The target is the RCK C-terminal domain of the putative transport protein YidE from Escherichia coli O127:H6.

Target sequence: DTSLSTKGTDLRVERVVVTNENVLGKRIRDLHFKERYDVVISRLNRAGVELVASSDISLQFGDILNLVGRPSAIDAVANVLGN

Starting nanobody, numbered sequentially along the chain: EVQLVESGGGLVQPGRSLTLSCAASGSGFSDDLMGWYRQAPGKQRELVAAIILDQTIYADSVKGRFTISRDNAKNSIYLQMNSLRPEDTALYYCARTNEDEGIRFYWGQGTQVTVSS

Every structure and binding effect described here is computed rather than measured.

## Design 1: D31->R

Problem: With the starting nanobody as the baseline, what does D31->R in CDR1 do?

Solution: It is predicted to bind better and becomes the baseline. D31 forms a salt bridge with target R43. R31 instead bridges to target E50, while packing against R43 and making a backbone hydrogen bond to it. These gains apparently outweigh placing two positive charges close together.

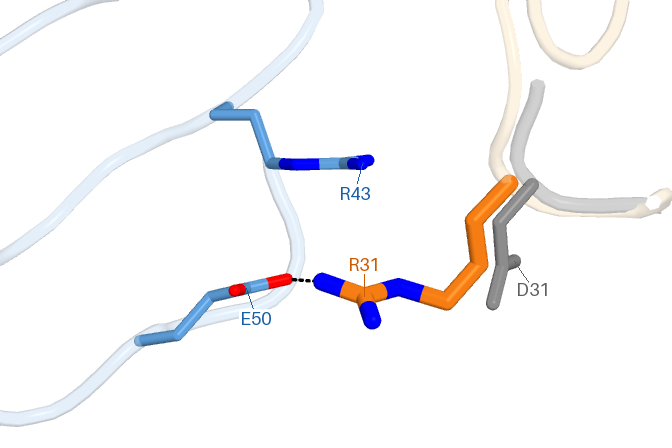
D31->R near target R43 and E50, with the old side chain gray, the new one orange and target residues blue. These views use one predicted model apiece and draw its polar contacts as dashes; only those that persist from model to model count as bonds in the text.

## Design 2: Y58->E

Problem: How does Y58->E in CDR2 fare?

Solution: The modelled interface deteriorates, so Y58 stays. Tyrosine makes a backbone hydrogen bond to target R70, whereas glutamate only grazes target D38. The binder also shifts, and its R31 loses the bridge to target E50, so the cost may extend beyond this position.

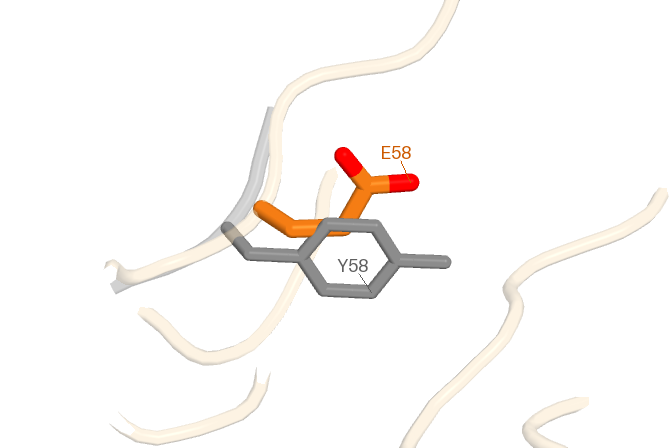
Y58->E, with no target residue near enough to draw.

## Design 3: I52->V

Problem: Does removing one carbon in CDR2, with I52->V, matter?

Solution: Predicted binding is about the same, and the baseline keeps I52. Both branched side chains rest against target V40 and S42, so the extra carbon seems dispensable.

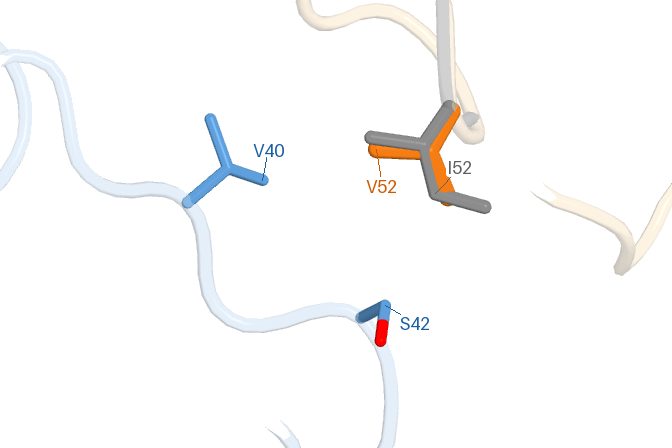
I52->V beside target V40 and S42.

## Design 4: E101->G

Problem: What happens when E101->G removes a CDR3 side chain?

Solution: The modelled interface is about as good as before, and E101 stays. Glutamate scarcely reaches target R15, while glycine makes a backbone hydrogen bond to it. Binder R31 loses its bridge to target E50, so gains and losses may cancel.

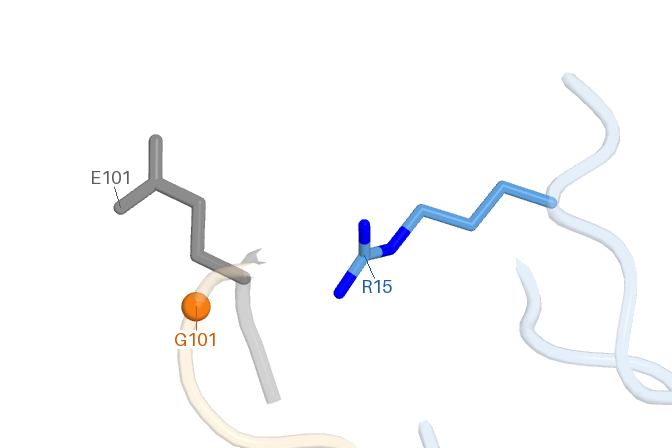
E101->G beside target R15.

## Design 5: I52->V and E101->G

Problem: What do I52->V and E101->G do together?

Solution: The pair is predicted to bind worse, and neither is kept. As in the separate designs, V52 meets target V40 and S42, and G101 bonds to target R15. Elsewhere, binder R31 trades contacts with target R43 for others, and binder I57 leaves target L11. The cause is unclear, but individually neutral substitutions need not be neutral together.

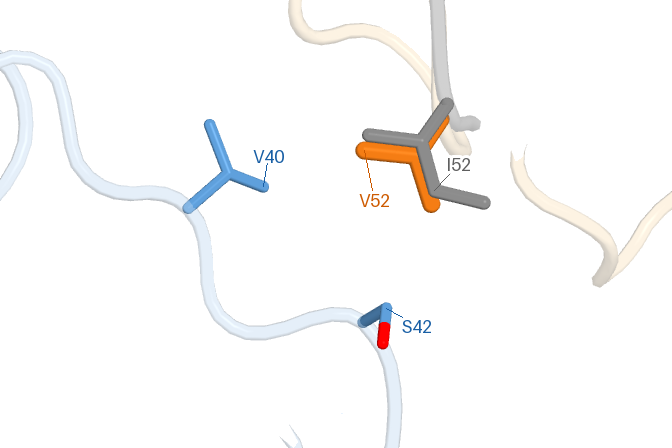
The I52->V substitution of this pair, with target V40 and S42.

## Design 6: Q55->H

Problem: What follows when Q55->H puts a ring into CDR2?

Solution: The design is less likely to bind, by the model, so Q55 remains. Both residues lie against target V40, which leaves the difference unexplained locally. Indirect losses, including those between binder R31 and target R43, may contribute.

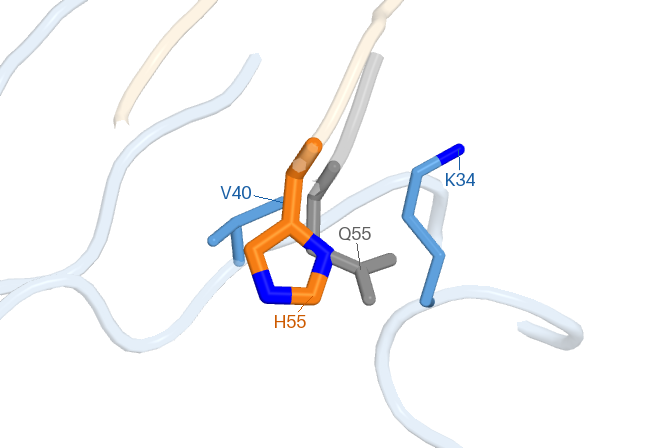
Q55->H with target K34 and V40.

## Design 7: D100->Q

Problem: In CDR3, what does exchanging an acid for an amide, D100->Q, change?

Solution: The modelled interface deteriorates, and D100 stays. Aspartate forms a salt bridge with target R43, although it sits near the like-charged target E50. Glutamine hydrogen-bonds to both and retains the backbone bond to target R15. However, the binder moves and its R31 loses contacts with R43 and E50, suggesting that the negative charge helps hold this network in place.

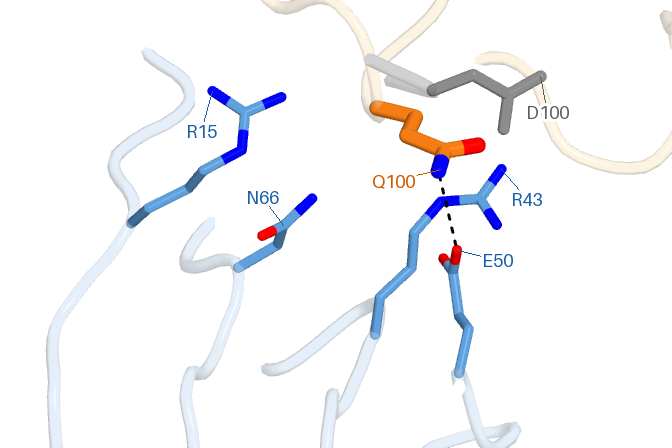
D100->Q among target R15, R43, E50 and N66.

## Design 8: L33->I and I52->V

Problem: How does L33->I in CDR1 fare alongside I52->V in CDR2?

Solution: This design is predicted to bind far better, and both substitutions enter the baseline. I33 contacts target V68, as leucine does. V52 keeps target V40 and S42 and now also reaches V68, while binder E99 gains a salt bridge to target R43. The two beta-branched residues may fit this largely nonpolar patch more snugly. I52->V alone is neutral and L33->I is untested alone, so the gain could belong to I33 or to the combination.

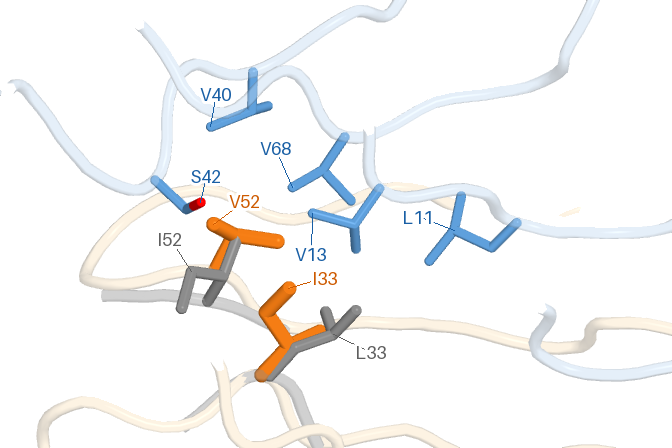
L33->I and I52->V with target L11, V13, V40, S42 and V68.

## Design 9: V52->Y

Problem: What does an aromatic residue do here, with V52->Y?

Solution: The design is far less likely to bind, by the model, and V52 stays. Valine nestles against target V40, S42 and V68, but with tyrosine the binder cannot be placed reliably. The ring is probably too bulky.

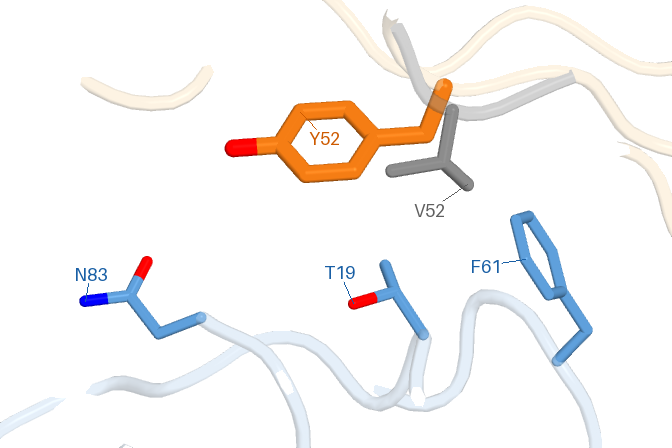
V52->Y with target T19, F61 and N83, the old binder overlaid on the new pose.

## Design 10: V52->N

Problem: And what of a small polar residue, with V52->N?

Solution: It is predicted to bind far worse, leaving the baseline unchanged. Valine's packing again gives way to an uncertain placement. Asparagine is close to valine in size, so the site appears to need nonpolar character as well.

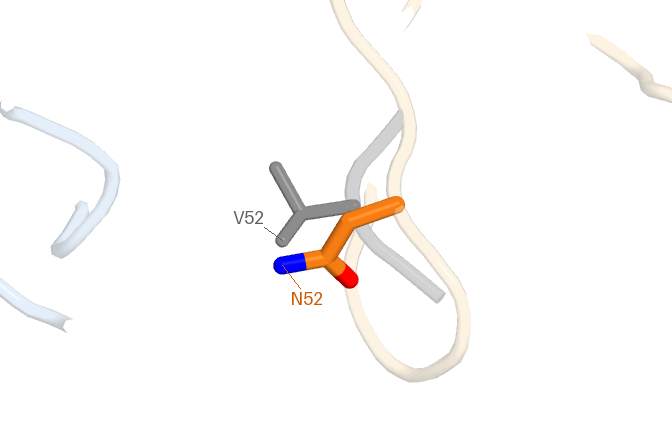
V52->N, the old binder overlaid on the new pose, with no target residue near enough to draw.

## Design 11: F105->L

Problem: How does the interface respond to F105->L in CDR3?

Solution: The modelled interface improves slightly, and L105 joins the baseline. Phenylalanine leans on target L4, whereas leucine forms a backbone-to-backbone hydrogen bond with L4 and touches target T6. Binder framework residue L47 also gains contacts with target D10. A nonaromatic side chain may sit more easily against the target's N-terminal loop.

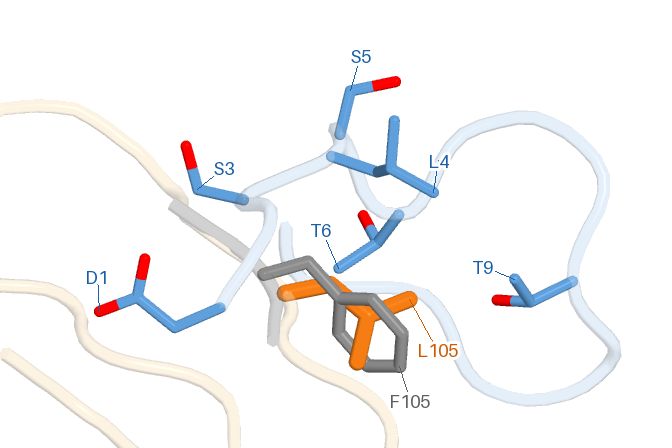
F105->L with target D1, S3, L4, S5, T6 and T9.

## Design 12: I103->Y

Problem: What does I103->Y do in the same CDR?

Solution: The design is predicted to bind far worse, so I103 stays. Either residue contacts target V13, but with tyrosine the binder repositions, separating its L47 from target D10 and its L53 from target S42. Accommodating the ring plausibly disturbs the wider interface.

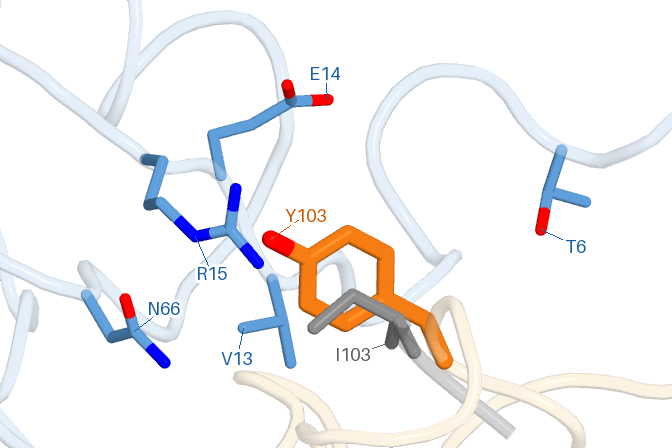
I103->Y with target T6, V13, E14, R15 and N66.

## Design 13: A59->E

Problem: Does adding a charge to CDR2, with A59->E, make a difference?

Solution: The design is about as likely to bind, by the model, and A59 stays. Alanine and glutamate both merely brush target R70, so a nearby opposite charge does not guarantee a salt bridge.

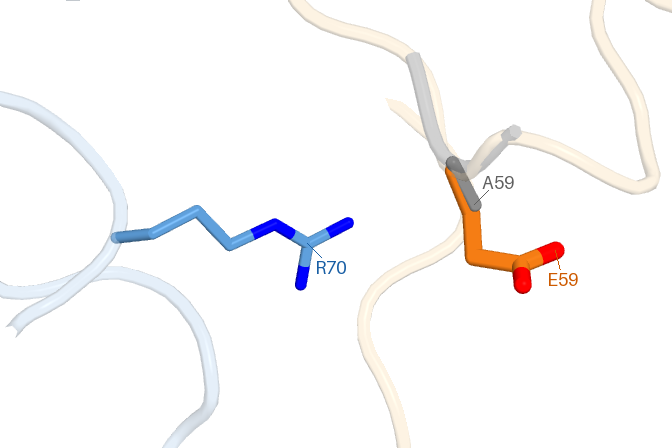
A59->E beside target R70.

## Design 14: L105->Y

Problem: What is the effect of L105->Y in CDR3?

Solution: The modelled interface deteriorates slightly, and L105 remains. Tyrosine exchanges leucine's contacts with target L4 and T6 for packing and a hydrogen bond with target D1, and the binder shifts. This fits a mild preference against aromatic rings here.

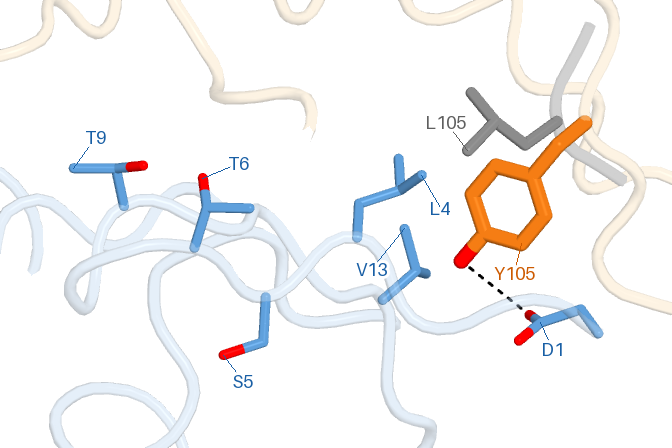
L105->Y with target D1, L4, S5, T6, T9 and V13.

## Design 15: A59->E and L105->M

Problem: How do A59->E and L105->M fare together?

Solution: Predicted binding is essentially unchanged, and neither is adopted. E59, like alanine, hardly engages target R70. M105 lies against target L4 and S5, without leucine's backbone bond or its contact with target T6, and binder L47 leaves target D10. Those interactions therefore seem replaceable.

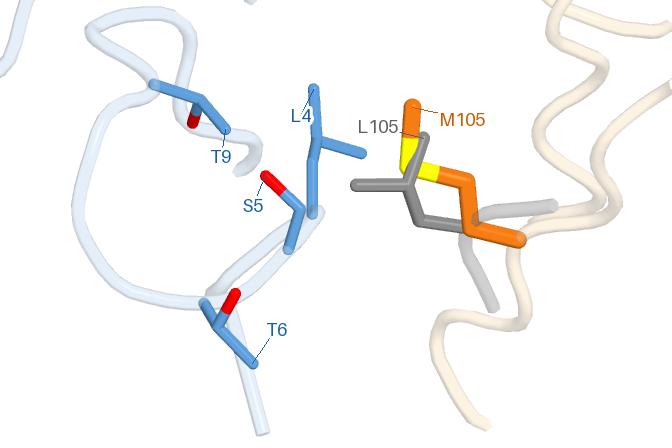
The L105->M substitution with target L4, S5, T6 and T9.

## What the predictions favor

The best overall is design 11, which carries D31->R, L33->I, I52->V and F105->L. Its interface is confidently modelled, and it is predicted to bind far better than the starting nanobody.

Final sequence: EVQLVESGGGLVQPGRSLTLSCAASGSGFSRDIMGWYRQAPGKQRELVAAIVLDQTIYADSVKGRFTISRDNAKNSIYLQMNSLRPEDTALYYCARTNEDEGIRLYWGQGTQVTVSS

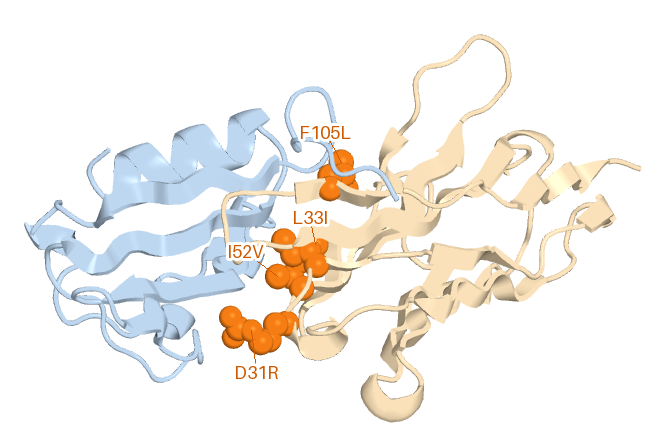
The final complex, with the target pale blue, the binder pale orange and side chains that differ from the start as orange spheres.

The predictions favor compact, branched, nonpolar side chains against the target's strands. Binder I33 and V52, alongside I57, cover the patch around target V40 and V68, and binder I103 meets target V13. At the charged patch they favor complementary partners: binder R31 for target E50, and binder E99 and D100 for target R43. Against the target's N-terminal loop, they mildly prefer leucine at binder position 105 to an aromatic residue, with methionine apparently tolerated.

The binder substitutions most strongly disfavored are tyrosine at 52 or 103 and asparagine at 52. The predictions also favor keeping Q55, Y58 and D100 over the replacements tried, and checking substitutions in combination, since the same valine at 52 accompanies a loss with one partner and a large gain with another.